# Antibody variants against a fungal TUDOR domain-containing protein

The target was the hypervirulence associated protein TUDOR domain-containing protein from Agaricomycetes.

Target sequence, possibly a single domain of the protein: MEIMVEYKKGDHVEYRPIAKGSDNVSHSTGEITNVTEEGGQTKYTIRNDNTGKETTYQPPNIVGRT

Starting antibody Fv, numbered sequentially along each chain: VH: QVQLQESGPGLVKPSQTLSLTCSFSGFSLSIDPVSVGWIRQPSGKGLEWLAHIWGDDDPGYNPSLKSRLTISKDTSKNQVSLKITSVTAADTAVYFCAHSPEWSNALEYWGQGTLVTVSS VL: DIQMTQSTSSLSASVGDRVTITCRASQSIGGWLNWYQQKPGKAVKLLIYYASFLQSGVPSRFSGSGSGTDYTLTISSLQQEDFATYFCQQDRRVPFTFGQGTKLEIK

The two are predicted to dock like this:
């Protein structure tokens, strides 16, 4: 069964940041601070709980609500 | 609209340093984790990932080429450079640069490639 | 390093056929798998990212599936313009390795 999950501003989530040169961290947590729609694609801006850094992600990055 | 174009020397002699430039438009490489990557393809062969550089200047390199690679960017010129030292005939290939957005390292937009031949 | 294997180096099919191209990772990549199309004389084109998400502008006859180590690209009804070489690539972790490619030849 495929389940479509939508998230909103204020949701706390577990998410997968993209890999980088020195990274091997698989998951992080943060708060959704913005939700936008561009060309039929939903994007979520997430503020990382540890660093406070905001980055914009798409649905595949989000694991679920925490 | 995102565009990328590679430029390189065409012909390089063995043991020299190969220098490549990727000139781009339509995105900012100062936004982490937006990135530009370099990929090469020897004639009749597959794609080989070489390096990435992200908006926070973090680089990633293919360990099979280890210390021979240096990637850098000049955001004021919208350029990314790749250097490969001590080249041999095995470095003959078409070299591509490509752009990845902030949510994925998938290579959304590619340049057309530039051929580099290593020959005496 | 994560090695990506496309066990079929070339395959032939007719227009209208359903075609499946496979890709296997040497360890689990959690769906961080991309598919690309390369045609002579054209820029390489991203088809699928994160295993199953269709890139904007890619025809809906292309789809991706899989999890863990095993992934597939499916073309539901092969068209003349689908003659190309197809590559998988993992982006779970550096180095972002490619499979060897599968050349699709149309009969």
């Amino acid at each position: 069964m495929e389940i479509m999950v939508e998230y909103k501003k204020g949701d706390h989530v577990e998410y997968r940041p993209i890999a980088k040169g020195s990274d091997n961290v698989s998951h992080s947590t943060g708060e959704i601070t913005n939700v936008t729609e561009e060309g039929g694609q939903t994007k979520y801006t997430i503020r990382n709980d540890n660093t406070g850094k905001e980055t914009t992600y798409q649905p595949p990055n989000i694991v679920g609500r925490t | 609209q995102v565009q990328l174009q590679e430029s390189g020397p065409g012909l390089v002699k063995p043991s020299q340093t190969l220098s490549l430039t990727c000139s781009f438009s339509g995105f900012s490489l100062s936004i982490d984790p937006v990135s530009v990557g370099w990929i090469r393809q020897p004639s009749g062969k597959g794609l080989e990932w070489l390096a990435h550089i992200w908006g926070d200047d973090d680089p990633g390199y293919n360990p099979s080429l280890k210390s021979r690679l240096t990637i850098s960017k000049d955001t004021s010129k919208n350029q990314v450079s790749l250097k490969i030292t001590s080249v041999t005939a095995a470095d003959t290939a078409v070299y591509f640069c490509a752009h990845s957005p902030e949510w994925s390292n998938a290579l959304e937009y590619w340049g057309q490639g530039t051929l580099v031949t290593v020959s005496s | 390093d994560i090695q990506m294997t496309q066990s079929t180096s070339s395959l032939s099919a007719s227009v209208g056929d359903r075609v499946t191209i496979t890709c296997r990772a040497s360890q689990s990549i959690g769906g961080w798998l991309n598919w690309y199309q390369q045609k002579p004389g054209k820029a390489v084109k991203l088809l699928i990212y994160y295993a199953s998400f269709l890139q904007s502008g890619v025809p809906s006859r292309f789809s991706g599936s899989g999890s863990g180590t095993d992934y597939t690209l499916t073309i539901s009804s092969l068209q003349q313009e689908d003659f190309a070489t197809y590559f998988c690539q993992q982006d779970r972790r550096v180095p972002f390795t490619f499979g060897q490619g599968t050349k699709l030849e149309i009969k």

All structures and binding effects described here were predicted by computation, and none was measured in a laboratory.

Variant 1. Heavy-chain P33→E, in CDR-H1, scored far above the starting design. The proline had rested against target I18 and T55. Glutamate kept both contacts and added a salt bridge to target K53 and a hydrogen bond to T55. Nearby, heavy-chain D32 traded its salt bridge with target K20 for a hydrogen bond from its own backbone, and heavy-chain D58 settled against target G21 and S22. The gain probably came from a side chain that could cover the same surface as proline while offering a carboxylate to the polar groups beside it. This variant became the running best, and E33 was carried forward.

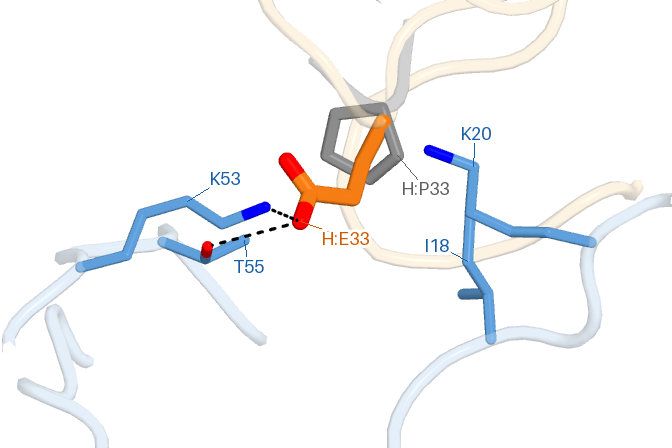
Heavy-chain P33→E is shown with the old side chain in gray, the new one in orange and target I18, K20, K53 and T55 in blue. Dashes in these pictures mark polar contacts in a single prediction; the text goes by what most predictions agree on, which may be fewer bonds.

Variant 2. Heavy-chain P59→K, in CDR-H2, was predicted to be neutral relative to the running best. Proline and lysine alike only grazed target G21, and the one addition elsewhere was a close contact between heavy-chain D32 and target K53. The position seemed to lie too far toward the rim for the new charge to find a partner. The edit was not kept.

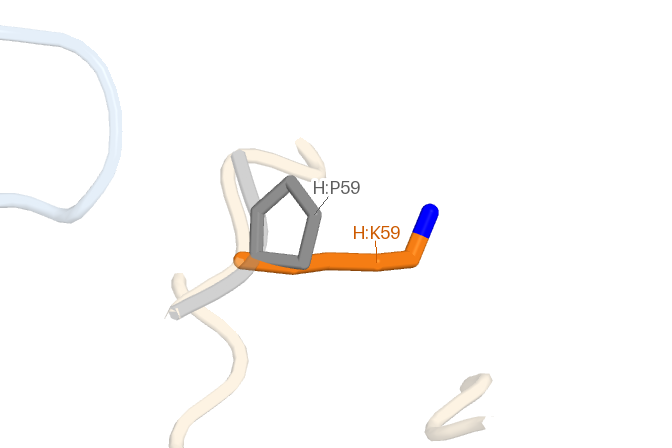
Heavy-chain P59→K is shown with no target residue near enough to be drawn.

Variant 3. Light-chain G30→D, in CDR-L1, scored about level with the running best. Neither the glycine nor the aspartate held a steady contact with the target, although light-chain W32 gained one with target I18. In this setting the carboxylate apparently had little to contribute, and the running best was unchanged.

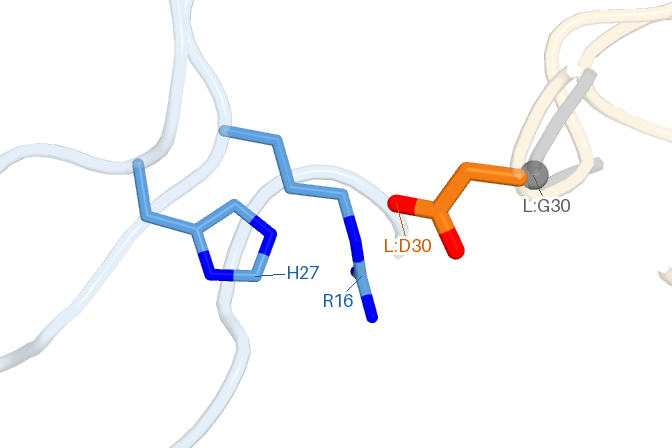
Light-chain G30→D is shown with target R16 and H27.

Variant 4. Light-chain V94→T, in CDR-L3, was predicted to be strongly deleterious. Valine had only brushed target K20 and G21, whereas threonine lay against G21 and hydrogen-bonded to its backbone. These contacts did not explain the loss. The two side chains are similar in shape, so one possibility was that the hydroxyl cost more to strip of water than its new bond repaid. Valine was retained.

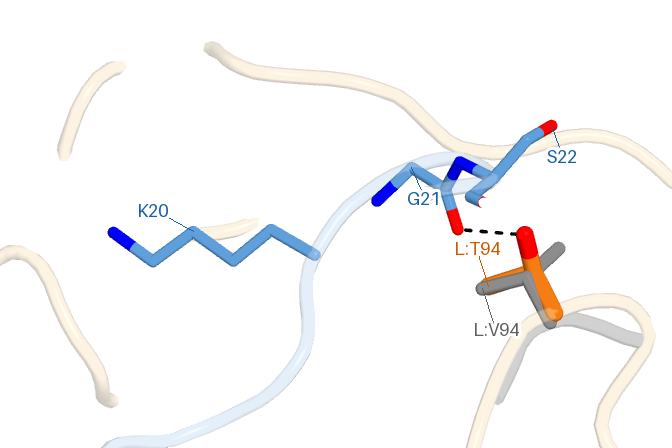
Light-chain V94→T is shown beside target K20, G21 and S22.

Variant 5. With heavy-chain W54→Y, in CDR-H2, the design scored far below the running best. Tryptophan had covered both K20 and G21 of the target. Tyrosine still met K20 and formed a hydrogen bond to the backbone of target A19, but it no longer covered G21. Heavy-chain D58 also lost its hold on G21 and its bond to the backbone of target S22, while heavy-chain D32 gained contact with target K53. The broad indole probably fitted this target loop in a way that a smaller ring could not, even with an added hydrogen bond. Tryptophan stayed.

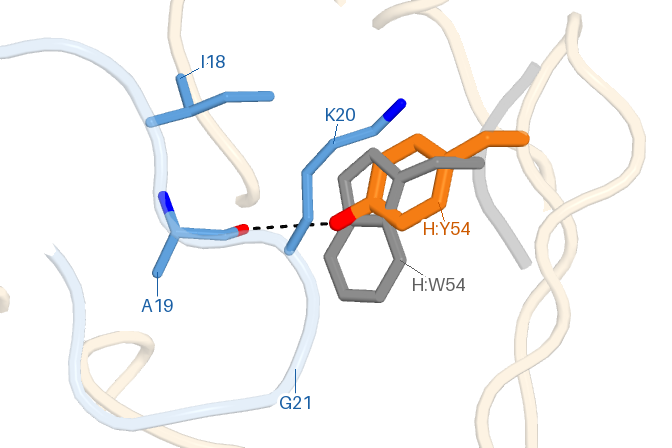
Heavy-chain W54→Y is shown with target I18, A19, K20 and G21.

Variant 6. Heavy-chain D58→T, in CDR-H2, made no appreciable difference to the prediction. Aspartate had lain along target K20, G21 and S22, with hydrogen bonds to the backbone of G21 and S22 and to the S22 side chain. Threonine kept only the contact with K20, and heavy-chain D32 lost its backbone bond to that lysine. Meanwhile, heavy-chain D56 drew against K20 and light-chain V94 against G21. Either these contacts compensated, or the aspartate's hydrogen bonds were worth little more than bonds to water. The running best kept D58.

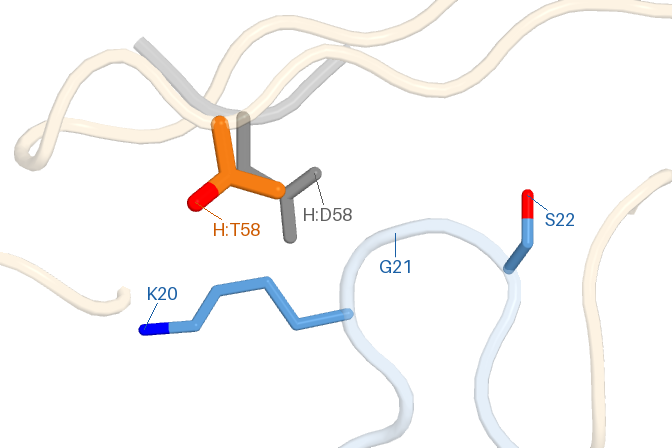
Heavy-chain D58→T is shown alongside target K20, G21 and S22.

Variant 7. Heavy-chain D56→Q, in CDR-H2, scored far below the running best. Aspartate had formed a salt bridge with target K20. The glutamine variant could not be placed reliably on the target, so its contacts were unknown. Glutamine is longer and uncharged, which suggested that the charge pair with K20 had helped to anchor the complex. The edit was discarded.

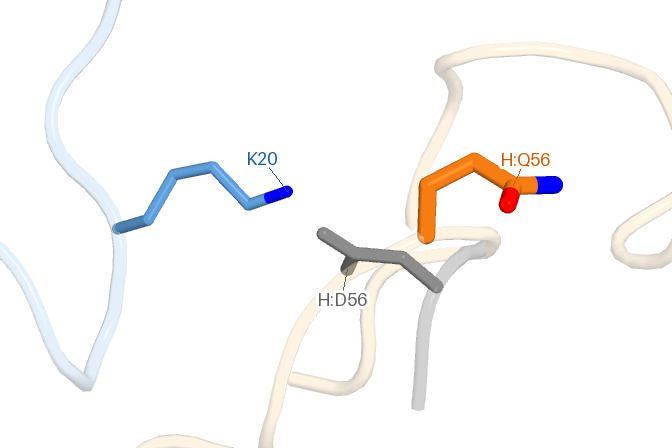
Heavy-chain D56→Q is shown near target K20, with the variant superimposed on the pose of the earlier design.

Variant 8. Light-chain W32→D in CDR-L1 and light-chain V94→D in CDR-L3 were together predicted to be strongly deleterious. Tryptophan had leaned on target R16, but its replacement formed no salt bridge with that arginine and only skimmed target N24. Light-chain D94 sat more closely against target G21 than valine had, with a hydrogen bond between the two backbones. Elsewhere, heavy-chain E33 lost its contacts with target T55, and heavy-chain W54 parted from G21. Loss of the aromatic surface, a charge introduced beside the target loop, or both could have been responsible. Neither edit was kept.

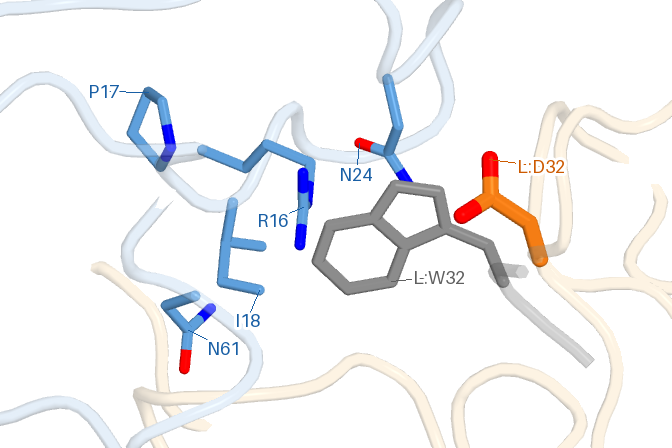
Light-chain W32→D is shown with target R16, P17, I18, N24 and N61.

Variant 9. Light-chain F53→Y, in CDR-L2, was predicted to be neutral. Both rings rested on target P60, and the added hydroxyl found no partner on the target. Light-chain W32 gained contact with target I18, while heavy-chain D58 lost some of its contacts with target G21 and S22. Either aromatic ring seemed adequate against the proline, and phenylalanine remained.

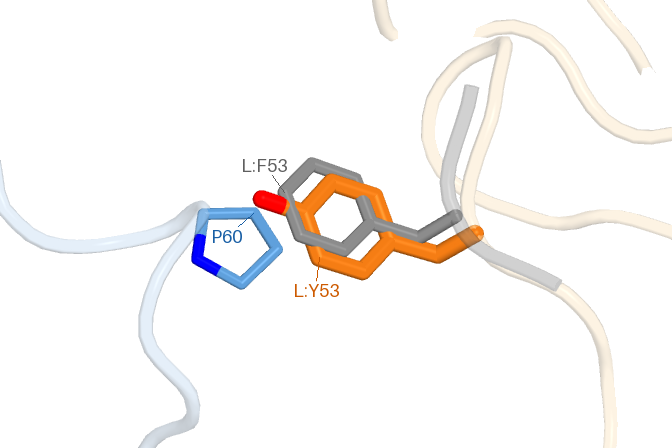
Light-chain F53→Y is shown next to target P60.

Variant 10. Heavy-chain D32→S, in CDR-H1, scored below the running best. The hydrogen bond from this residue's backbone to target K20 survived, but the salt bridge with target K53 became an ordinary hydrogen bond. A neutral hydroxyl attracts a lysine less strongly than a carboxylate does, which was the likely reason for the decline. Aspartate was retained.

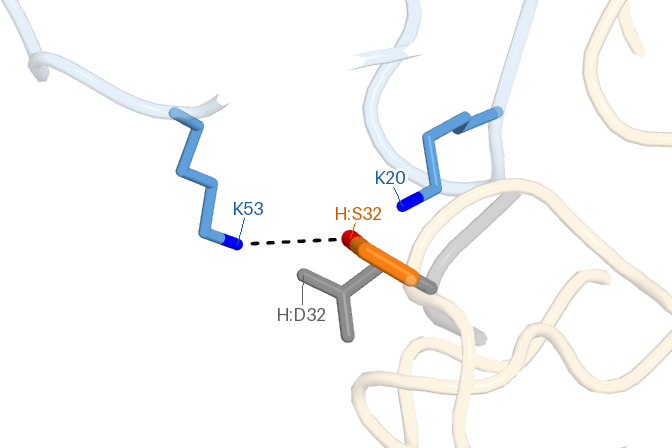
Heavy-chain D32→S is shown with target K20 and K53.

Variant 11. Light-chain G31→I, in CDR-L1, was predicted to be beneficial. Glycine had made no lasting contact, whereas isoleucine reached both R16 and P60 of the target. Light-chain Y50 also gained contact with target Q58 and N61, including a hydrogen bond to N61. The branched hydrocarbon side chain probably filled vacant space between the arginine and the proline, and it may have helped to seat the nearby tyrosine. This variant, carrying heavy-chain E33 and light-chain I31, became the running best.

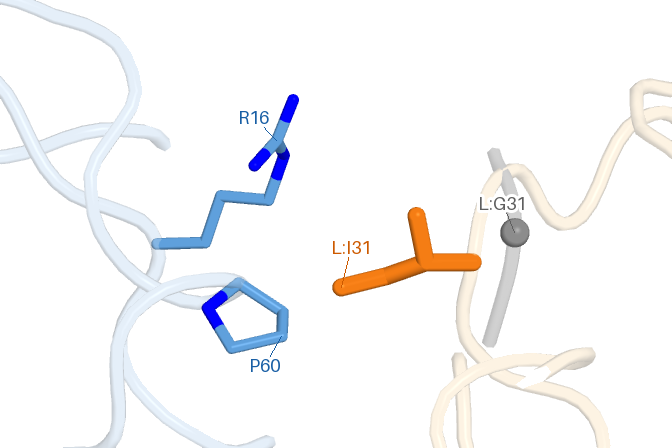
Light-chain G31→I is shown with target R16 and P60.

Variant 12. Combining heavy-chain P59→K with light-chain F53→Y gave a design that scored about the same as the new running best. The lysine, like the proline, made only glancing contact with target G21. Light-chain F53 by now met target Q41 as well as P60, and tyrosine kept only P60. The result agreed with the neutral outcome of each edit alone, and the pair was not adopted.

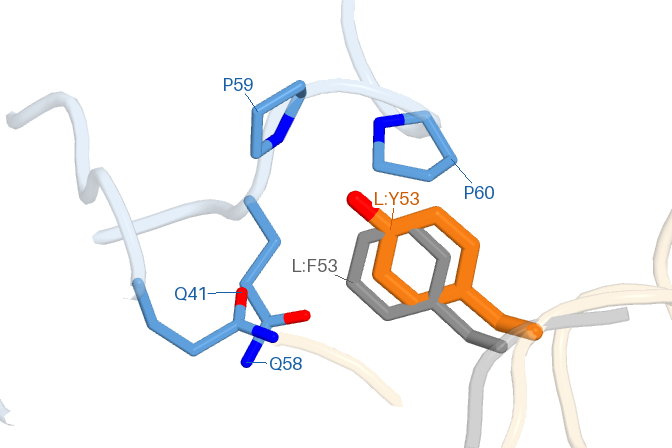
Light-chain F53→Y is shown among target Q41, Q58, P59 and P60.

Variant 13. Light-chain R92→F and F96→T, both in CDR-L3, together scored far below the running best. At position 92, arginine had only brushed target A19 and V25, and phenylalanine made firmer contact with V25. At position 96, phenylalanine had rested against A19, and threonine held no steady contact. Heavy-chain W54 also lost target G21, and heavy-chain W103 lost target K43 and T56. Removing the ring at position 96, which typically lies near the junction of the two antibody chains, may have loosened the site, but the effects of the two edits could not be separated. Both were discarded.

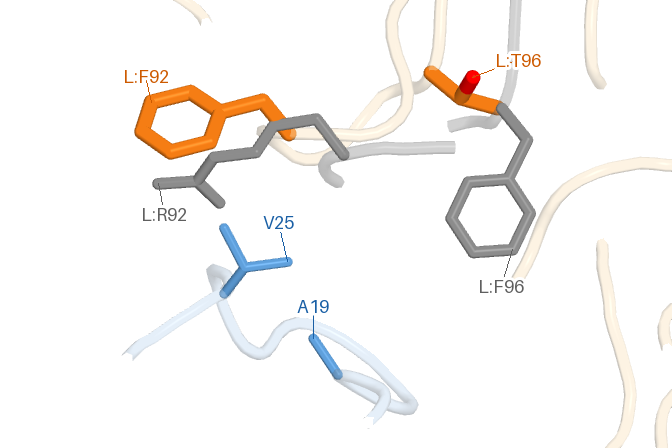
Light-chain R92→F and F96→T are shown with target A19 and V25.

Variant 14. Heavy-chain P59→K together with light-chain G30→D scored above the running best. The lysine still only grazed target G21, but the aspartate formed a salt bridge with target R16 where glycine had made no steady contact. Light-chain R92 also gained a hydrogen bond to the backbone of target N24 and a contact with target S26. Each edit had been neutral alone, in variants 2 and 3, before light-chain I31 was present. That isoleucine may have positioned the loop or R16 so that the bridge could form. However, D30 was never tested alone with I31, so the gain could be assigned only to the pair. Both edits were carried into the new running best.

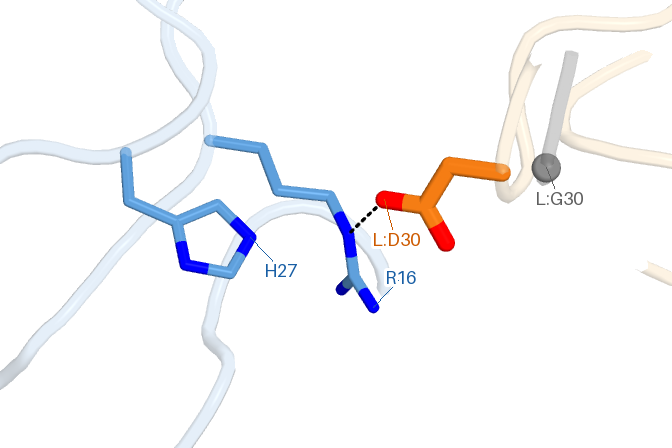
Light-chain G30→D is shown in the vicinity of target R16 and H27.

Variant 15. Heavy-chain W103→G in CDR-H3, paired with light-chain W32→F in CDR-L1, was predicted to be strongly deleterious. Heavy-chain W103 had spread across target K43, T56, Y57 and Q58, with its backbone hydrogen-bonded to target N61, and glycine left only faint contacts. Light-chain W32 had covered target R16, P17 and I18, whereas phenylalanine met R16 and V25. Light-chain Y50 lost its close fit against Q58 and light-chain R92 lost target N24 and S26, although heavy-chain E33 gained a salt bridge to target K20. The loss of aromatic surface was a plausible cause, but the share due to each edit was unknown. Neither was kept.

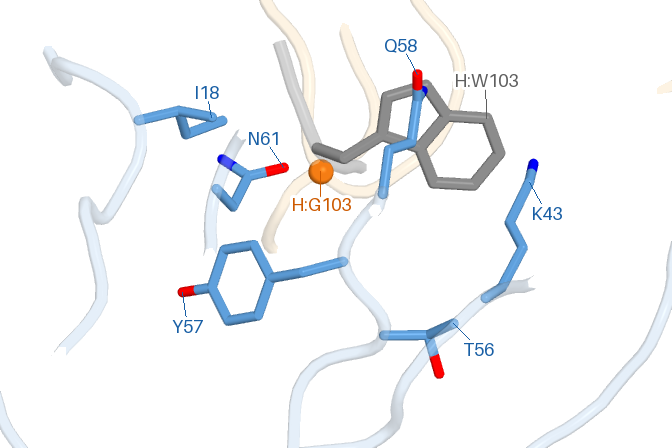
Heavy-chain W103→G is shown with target I18, K43, T56, Y57, Q58 and N61.

The best design overall was variant 14, which carried heavy-chain P33→E and P59→K and light-chain G30→D and G31→I. It scored far above the starting design, and its interface was predicted with confidence.

Final sequence: VH: QVQLQESGPGLVKPSQTLSLTCSFSGFSLSIDEVSVGWIRQPSGKGLEWLAHIWGDDDKGYNPSLKSRLTISKDTSKNQVSLKITSVTAADTAVYFCAHSPEWSNALEYWGQGTLVTVSS VL: DIQMTQSTSSLSASVGDRVTITCRASQSIDIWLNWYQQKPGKAVKLLIYYASFLQSGVPSRFSGSGSGTDYTLTISSLQQEDFATYFCQQDRRVPFTFGQGTKLEIK

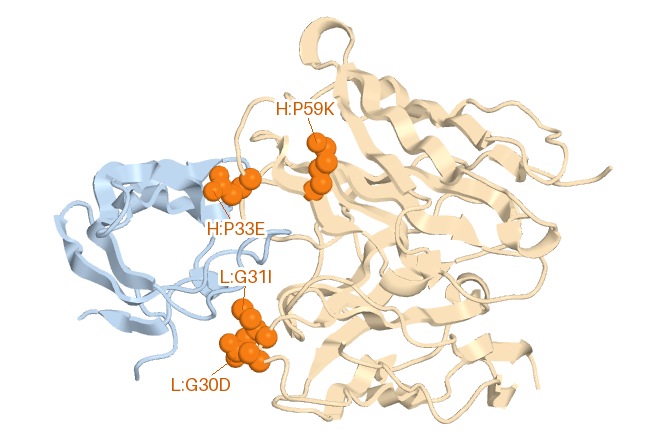
The whole final complex is shown with the target in pale blue, the antibody in pale orange and the side chains that differ from the start as orange spheres.

Against this target, the predictions favored acidic side chains facing the lysines. Heavy-chain D32 and E33 paired with target K53, and heavy-chain D56 paired with target K20. Single edits supported an acid at each of these positions. Around target R16, the predictions favored a hydrophobic side chain at light-chain 31 that also reached target P60. With that isoleucine present, they also favored light-chain D30 in combination with heavy-chain K59.

The predictions also favored keeping large aromatic side chains. The clearest case was heavy-chain W54 over target K20 and G21. Heavy-chain W103 across target K43 and T56 to Q58, light-chain W32 along target R16 to I18, and light-chain F96 on target A19 appeared important too, although each was changed only alongside another edit. Heavy-chain 58 and 59 and light-chain 53 tolerated the substitutions tried there.

The changes to avoid were neutralizing the acids that faced the lysines, shrinking those large aromatic side chains, and replacing light-chain V94 with a polar residue. A new hydrogen bond was not enough by itself to improve predicted binding, and the favored variants preserved the existing close fit while adding a complementary charge or hydrophobic contact beside it.